The target is an HPt domain-containing protein from Eubacteriales: MTVEQVYKNMDSDYASVKDRLQNDALIEKFLIKFLADESYANIFKNLEAQNLEEAFRAAHTLKGVCQNLGLDRLYKSSYDVTEALRNGKNDVTSEMMEKLESDYDITVSSIRELQ

The starting binder is a 126-residue nanobody: QVQLQESGGGLVQAGGSLRLSCAASGRAFSEYALGWYRQAPGKEREFVATILTDEERFYADSVKGRFTISRDNAKNTVYLQMNSLKPEDTAVYYCAALMIFDYDEDDDEDDNPQYWGQGTQVTVSS

Backbone model:
Amino acid sequence: MTVEQVYKNMDSDYASVKDRLQNDALIEKFLIKFLADESYANIFKNLEAQNLEEAFRAAHTLKGVCQNLGLDRLYKSSYDVTEALRNGKNDVTSEMMEKLESDYDITVSSIRELQ
Amino acid sequence: QVQLQESGGGLVQAGGSLRLSCAASGRAFSEYALGWYRQAPGKEREFVATILTDEERFYADSVKGRFTISRDNAKNTVYLQMNSLKPEDTAVYYCAALMIFDYDEDDDEDDNPQYWGQGTQVTVSS
Repeated sequence: MTVEQVYKNMDSDYASVKDRLQNDALIEKFLIKFLADESYANIFKNLEAQNLEEAFRAAHTLKGVCQNLGLDRLYKSSYDVTEALRNGKNDVTSEMMEKLESDYDITVSSIRELQ
Repeated sequence: QVQLQESGGGLVQAGGSLRLSCAASGRAFSEYALGWYRQAPGKEREFVATILTDEERFYADSVKGRFTISRDNAKNTVYLQMNSLKPEDTAVYYCAALMIFDYDEDDDEDDNPQYWGQGTQVTVSS
């Protein structure tokens, strides 16, 4: 599975990321490193613990990582969760969290095809 | 924010060597992936080398074996040692800093954590 095919499977724009980073081995390394990123799990941990500021930070970090790596599918759902947690509010719905989980699963499954 | 300043460029004959330096000011230098890009007249900016926070190194095919990237986190400096220089290496060389994973910047600001220096000219004469 090529890096380009992995991005296609995630409904994500490979051309934009390639234009910026210009090296497939570098992009692949960052995608593999994403598998160890804890920001996704930290959203759930902090919501369960009622630590809304830390849940916001985790969601914001995940969104930023997705933007930097061109993970467009997961970027959109993490963006929505970030905005729902902004400024100490908790407007997160079960539908939003289900979408986030689905997008995360698709993203991680696609990246694992590089291994 | 991070500010980057390149130095060490100049005029050198083909086959010669230069060492570029990029000094960073600002916080958390050790948290950035650091790289060098270059732009020749009339061409688009192209990738030269990147060194990650774990010191893994990546190079463009055109410079492998000739260029070496390194970092000194104690001095907030990244280096590019350029050996066996060719006229086609003539370009403005830019230092870049990128934070991919430990991003915690305020999202009311730019969410693109990539910073660039002003560039240093390298000219390789035949």

The site is mostly helical. The target's L21, L26, F30, F34, V65 and L69 offer a hydrophobic surface, with polar residues such as Q22 and N68 and the basic R20, K29, K33 and R57 nearby. The nanobody meets it with two loops, CDR2 and CDR3, and part of its framework. Numbering is sequential along each chain, with no antibody scheme. Both the structures and the binding changes are computed predictions, not lab measurements.

## Candidate 1: conservative swaps

What comes of Y to F at position 59, L to I at position 98 and F to L at position 101? Predicted affinity is about the same. In CDR3, L101 keeps the target's K33 and V65 but gives up F30, F34 and L69, while I98 settles against target L21. Loss and gain may offset each other. CDR2's residue 59 stays peripheral, and the starting design is kept.

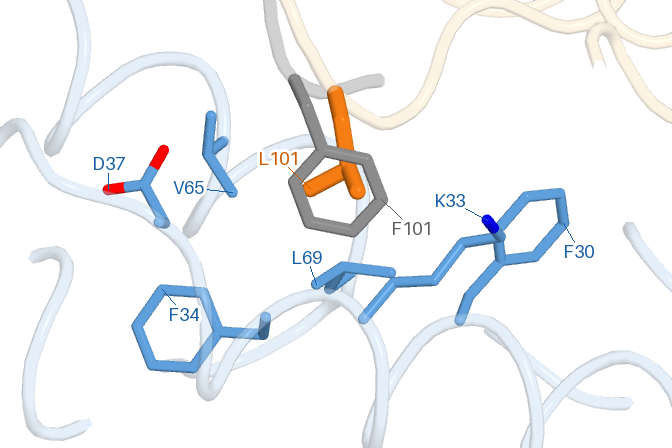
F to L at position 101, old side chain gray and new orange, with target F30, K33 and V65 in blue. Throughout, dashed lines are the polar contacts of just the one model drawn; the discussion ignores those that don't recur across predictions.

## Candidate 2: aromatic edits

How about F to Y at positions 58 and 101, with D to W at position 104? Predicted binding is weaker. Binder Y101 hydrogen bonds to the target backbone but stops packing against F34 and L69, and Y58 loses target A25 and K29. Binder W104 only grazes target H60. A hydroxyl may suit the hydrophobic patch poorly, though no edit is isolated.

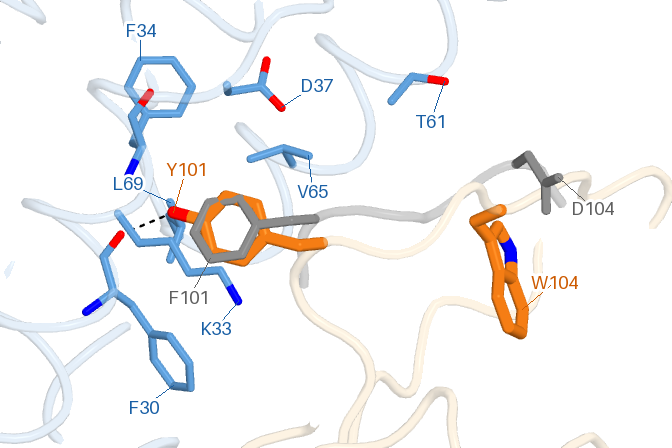
F to Y at position 101 and D to W at position 104, with target F30, F34 and V65.

## Candidate 3: a CDR3 proline

Does P to N at position 113 matter? Predicted affinity hardly moves. Asparagine rests against the target's N68 as proline does, so this contact apparently does not need the ring.

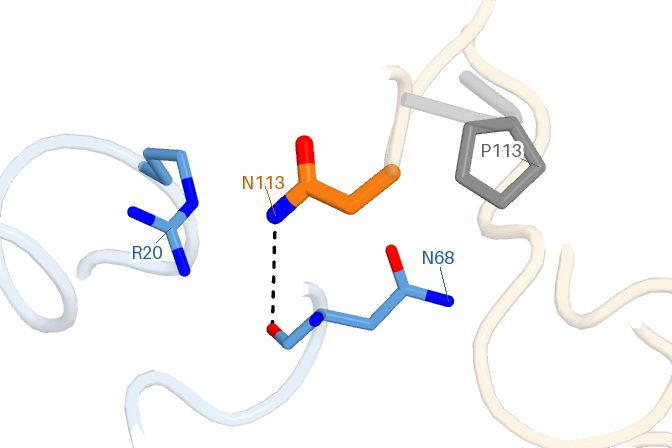
P to N at position 113, with target R20 and N68.

## Candidate 4: larger side chains

What follows from D to E at position 54, L to Y at position 98 and D to Y at position 107? This is a poorer predicted binder. Its Y98 reaches target L21 and F30, but residue 107 loses its hydrogen bond to target H60. Framework R45 and F47 also lose their backbone hydrogen bonds to target Q22, suggesting that the added bulk shifts the nanobody.

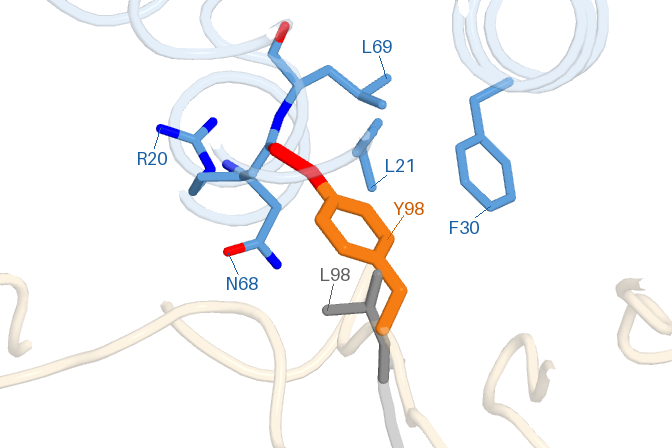
L to Y at position 98, with target L21 and F30.

## Candidate 5: three acidic residues

What if the edits are D to Y at positions 54 and 111, and E to N at position 105? Predicted affinity is lower. Binder N105 gains contact with target R57 and a hydrogen bond to T61, while neither tyrosine finds a firm partner. These contacts do not explain the drop, though shedding negative charge near a basic site might.

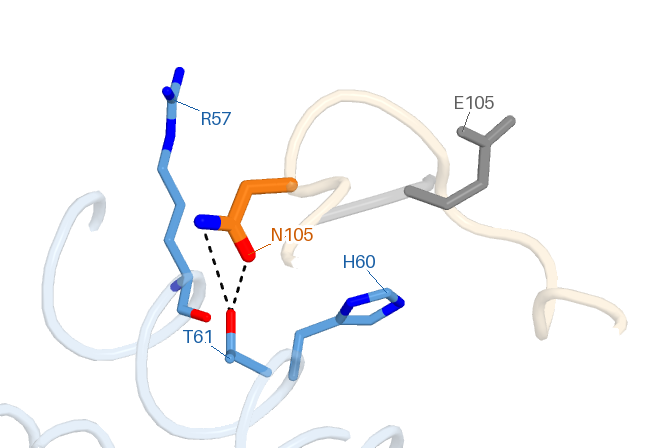
E to N at position 105, old binder overlaid on the new pose, with target R57, H60 and T61.

## Candidate 6: an edit in each loop

How do T to W at position 53 and N to P at position 112 fare? Predicted binding is essentially unchanged. CDR2's W53 lies against the target's F30 and K33, where threonine has no lasting contact, and CDR3's P112 stays off the interface. The extra packing brings no net gain in this pairing.

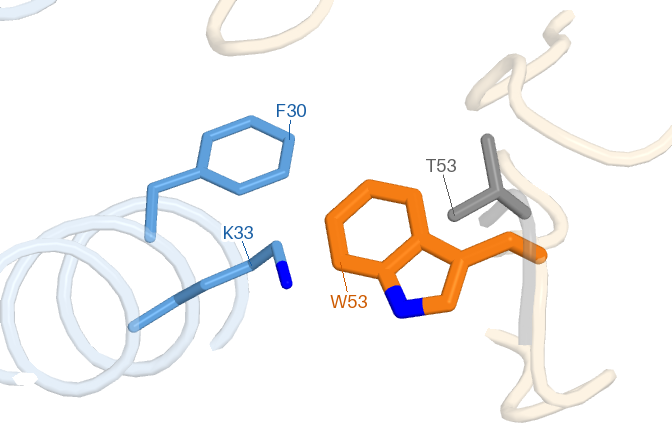
T to W at position 53, with target F30 and K33.

## Candidate 7: a serine in CDR3

What does E to S at position 105 do? The candidate is level by the score. Glutamate only brushes target H60 and serine only brushes R57, so little is exchanged.

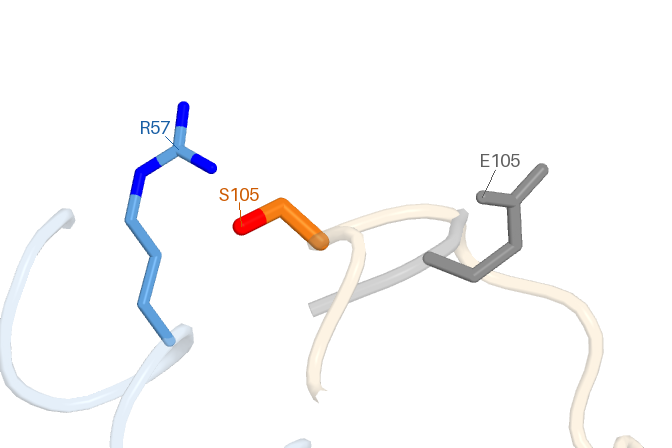
E to S at position 105, with target R57.

## Candidate 8: size and charge

What happens with F to V at position 58 and D to K at position 111? Predicted affinity is higher, and both edits enter the best design so far. CDR2's V58 keeps target A25 and L26 but releases K29, while CDR3's K111 has no stable partner. Elsewhere, binder L52 moves from target K29 to K33, and binder E56 and E105 gain salt bridges to target K33 and R57, respectively. The loops seem to resettle, and either edit could be responsible.

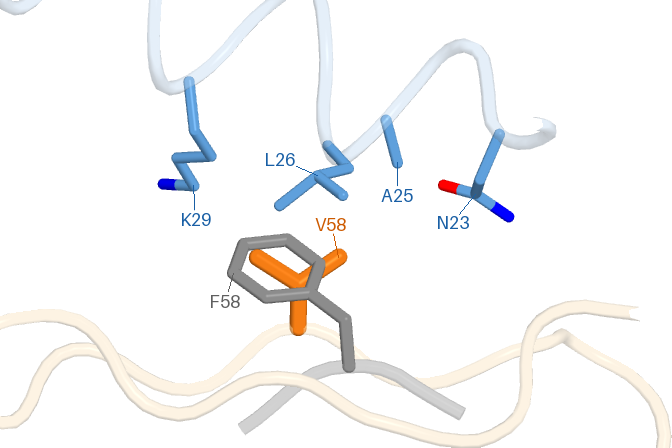
F to V at position 58, with target A25, L26 and K29.

## Candidate 9: a shorter acid

Does E to D at position 109 change anything? Predicted binding stays about the same. CDR3's D109 forms a new salt bridge to target K63, but such a pair may earn little when water competes for both charges.

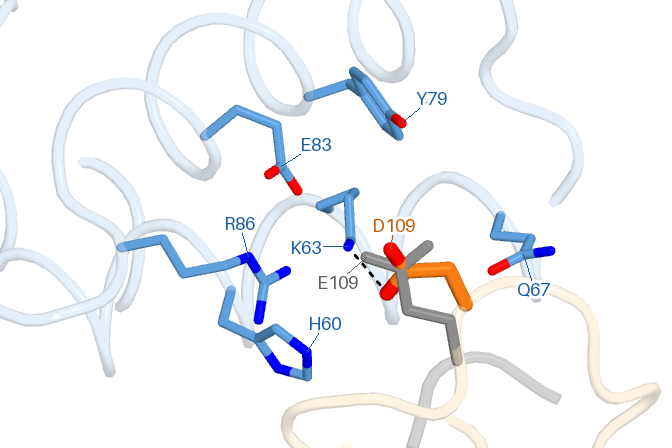
E to D at position 109, with target H60, K63 and Q67.

## Candidate 10: an arginine in CDR2

What is the effect of T to R at position 50? Predicted binding is far weaker. Threonine sits against the target's L26, whereas the arginine variant cannot be placed reliably, so its contacts are unknown. A long, charged side chain plausibly fits badly against that leucine.

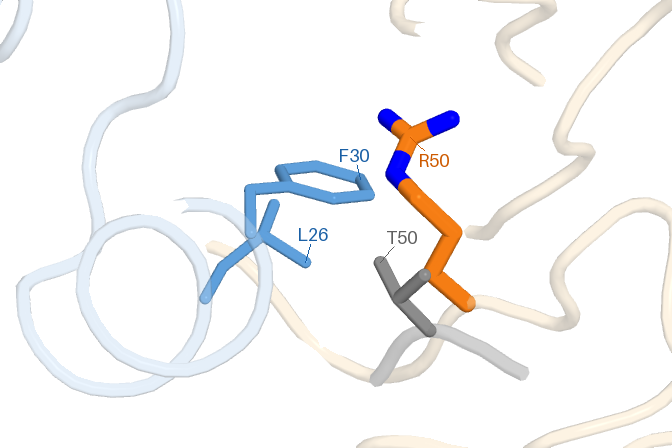
T to R at position 50, with target L26 and F30.

## Candidate 11: three CDR3 positions

How does the binder take I to Y at position 100, Y to L at position 103 and P to G at position 113? It is inferior by the score. Binder I100 contacts target F30, N68 and L69, but Y100 lies against K33 and V65 instead, and its neighbor F101 loses target F30 and K33. The tyrosine may crowd the loop, although binder L103 and G113 also make only glancing contacts.

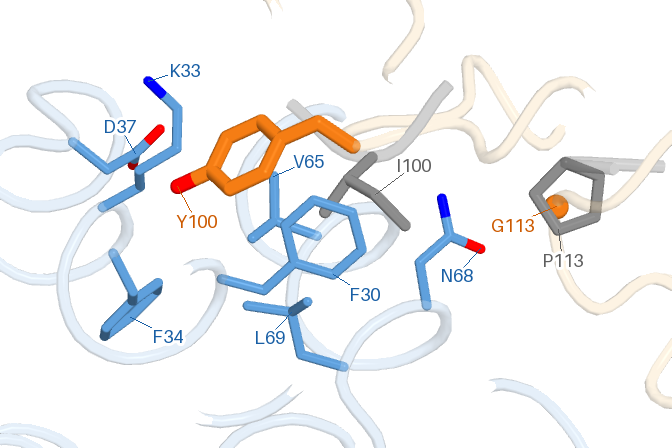
I to Y at position 100 and P to G at position 113, with target K33, V65 and N68.

## Candidate 12: moving a tyrosine

What about Y to G at position 103 with E to Y at position 109? Predicted affinity holds steady. Glycine gives up packing against target H60 and G64, while binder Y109 adds a backbone hydrogen bond to target Q67. Either that compensates, or the original ring contributes little.

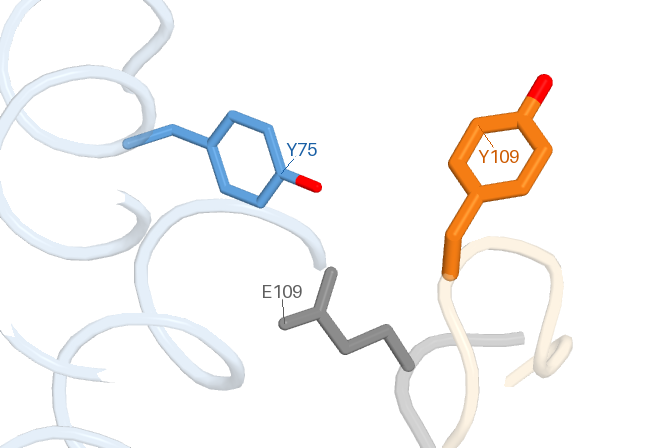
E to Y at position 109, old binder overlaid on the new pose, with target Y75.

## Candidate 13: the middle of CDR3

Where do Y to N at position 103, D to G at position 104 and D to Y at position 107 lead? The result is a comparable predicted binder. Its N103 and Y107 both hydrogen bond with target H60, and G104 remains marginal. Salt bridges to target R57 and R86 disappear, so this looks like an even trade of polar contacts.

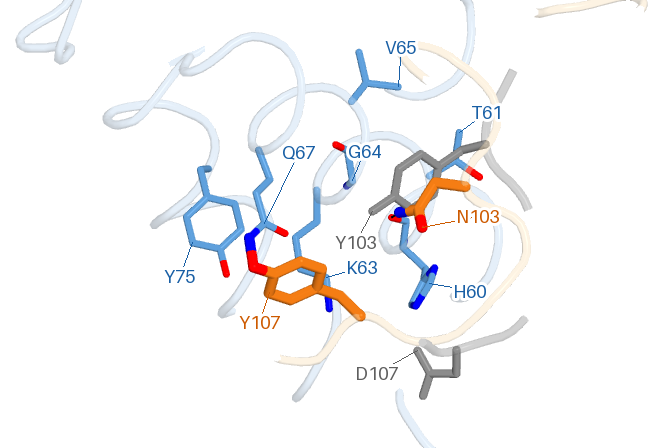
D to Y at position 107 and Y to N at position 103, old binder overlaid on the new pose, with target H60, K63 and G64.

## Candidate 14: a branched side chain

And Y to I at position 103 alone? Predicted affinity is far higher, making this the best design so far. Tyrosine lies against target H60 and G64, while isoleucine covers T61, G64 and V65. Binder P113 also gains target R20. Isoleucine's compact, branched shape probably extends the hydrophobic interface. Leucine makes no such contacts in candidate 11, though other edits cloud that comparison.

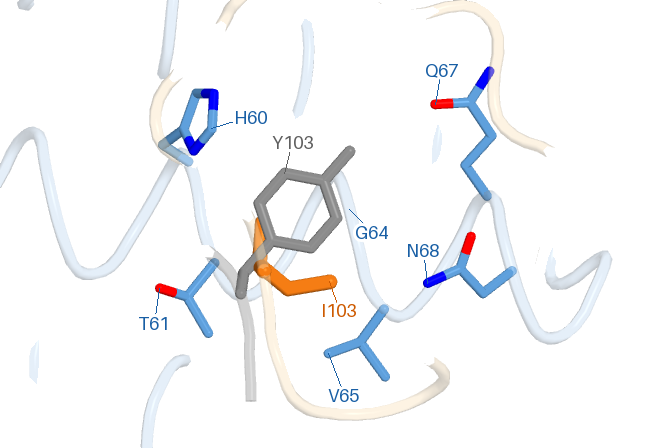
Y to I at position 103, with target H60, T61, G64 and V65.

## Candidate 15: along CDR3

What results from L to F at position 98, E to P at position 105 and D to E at position 106? Predicted binding is weaker. Binder E106 takes over the salt bridge to target R57, but sits near the like charge of target E53. Binder F98 adds target L21, while the framework loses a hydrogen bond to target Q22, as in candidate 4. Repulsion or bulk could be the cause.

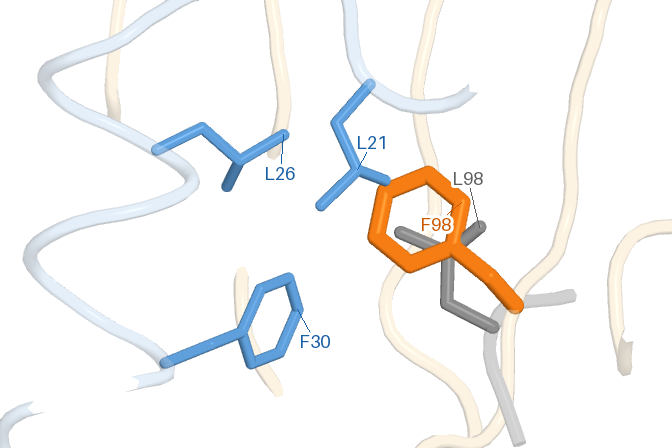
L to F at position 98, with target L21, L26 and F30.

## Candidate 16: valine and asparagine

How do I to V at position 100 and P to N at position 113 combine? They give a poorer predicted binder. Valine keeps its backbone hydrogen bond to target N68 but no longer packs against it. Asparagine bonds to N68 yet loses target R20, and binder I103 slips off target V65. The proline edit is neutral in candidate 3, which hints at valine, but P113 now has more contact to lose.

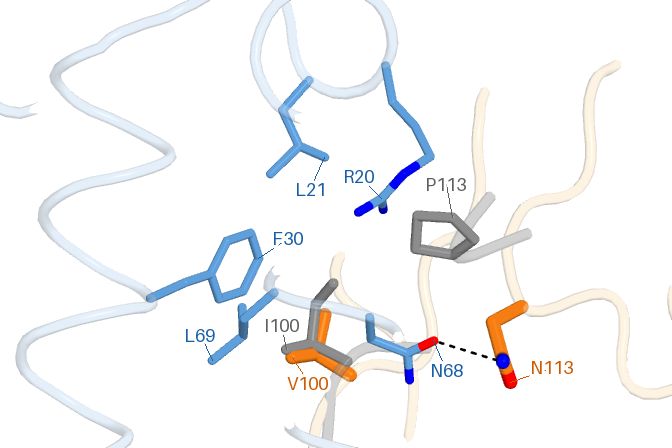
I to V at position 100 and P to N at position 113, with target R20, F30 and N68.

## Candidate 17: changing polarity

What do T to F at position 50, F to Q at position 101 and I to S at position 103 produce? Predicted affinity is far lower. Binder F50 still meets target L26, but Q101 and S103 only skim the surface, abandoning the packing around target F30, F34, V65 and L69. Losing both hydrophobic side chains is the likeliest explanation.

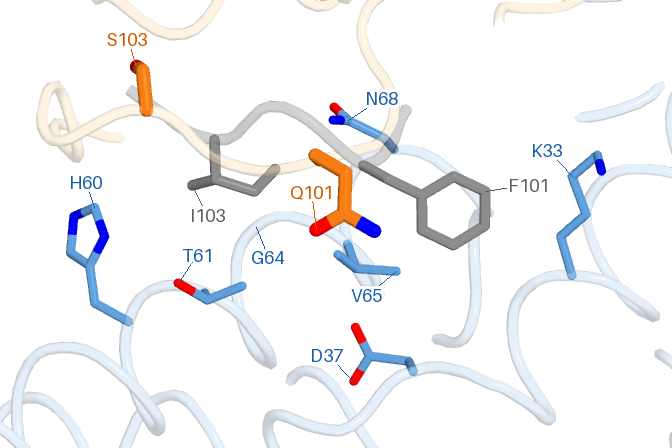
F to Q at position 101 and I to S at position 103, with target D37, H60 and V65.

## Candidate 18: across both loops

What comes of T to W at position 53, D to N at position 102 and Q to L at position 114? Predicted binding is stronger, and all three are kept. Binder W53 again covers target F30 and K33, while L114 trades a hydrogen bond to the backbone of target R20 for packing against that residue. Binder N102 has no lasting contact. Since the tryptophan brings no gain in candidate 6, its companions or the changed background probably matter.

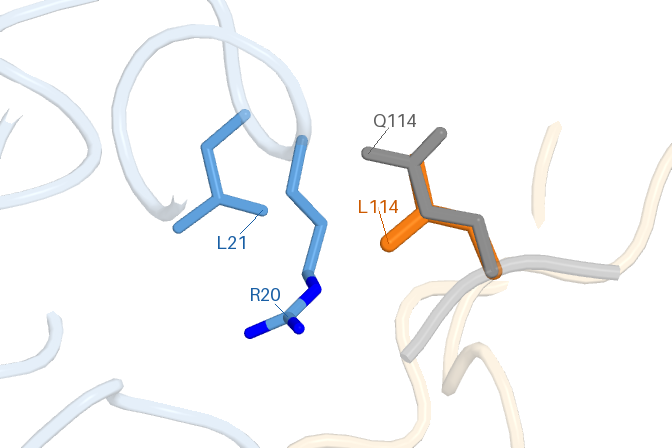
Q to L at position 114, with target R20 and L21.

## What this target wants

The best design overall, a far better predicted binder than the start, combines candidates 8, 14 and 18: QVQLQESGGGLVQAGGSLRLSCAASGRAFSEYALGWYRQAPGKEREFVATILWDEERVYADSVKGRFTISRDNAKNTVYLQMNSLKPEDTAVYYCAALMIFNIDEDDDEDKNPLYWGQGTQVTVSS

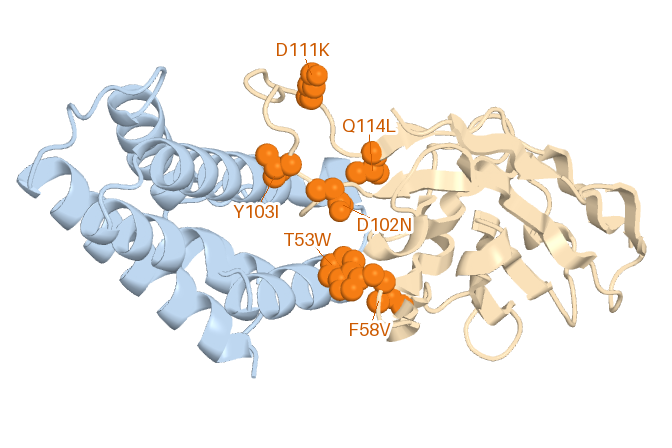
The final complex, target pale blue and binder pale orange, with side chains that differ from the start as orange spheres.

The predictions favor a hydrophobic CDR3 core: isoleucine at 100 against target F30, N68 and L69, phenylalanine (or perhaps leucine) at 101, and isoleucine at 103 against target T61, G64 and V65. Position 103 gives the clearest gain from a single edit.

Around that core, the favored binder puts small T50 and V58 on target L26, and acidic D54, E56 and E105 beside the target's K29, K33 and R57. Its W53 and L114 add packing, though their individual worth is untested, and its framework keeps backbone hydrogen bonds to target Q22.

The predictions argue against arginine at binder position 50 and, less certainly because the edits come in groups, against aromatics at 98, resizing residue 100, polar groups at 101 and removing several acids at once. An extra hydrogen bond or salt bridge does not by itself promise higher predicted affinity.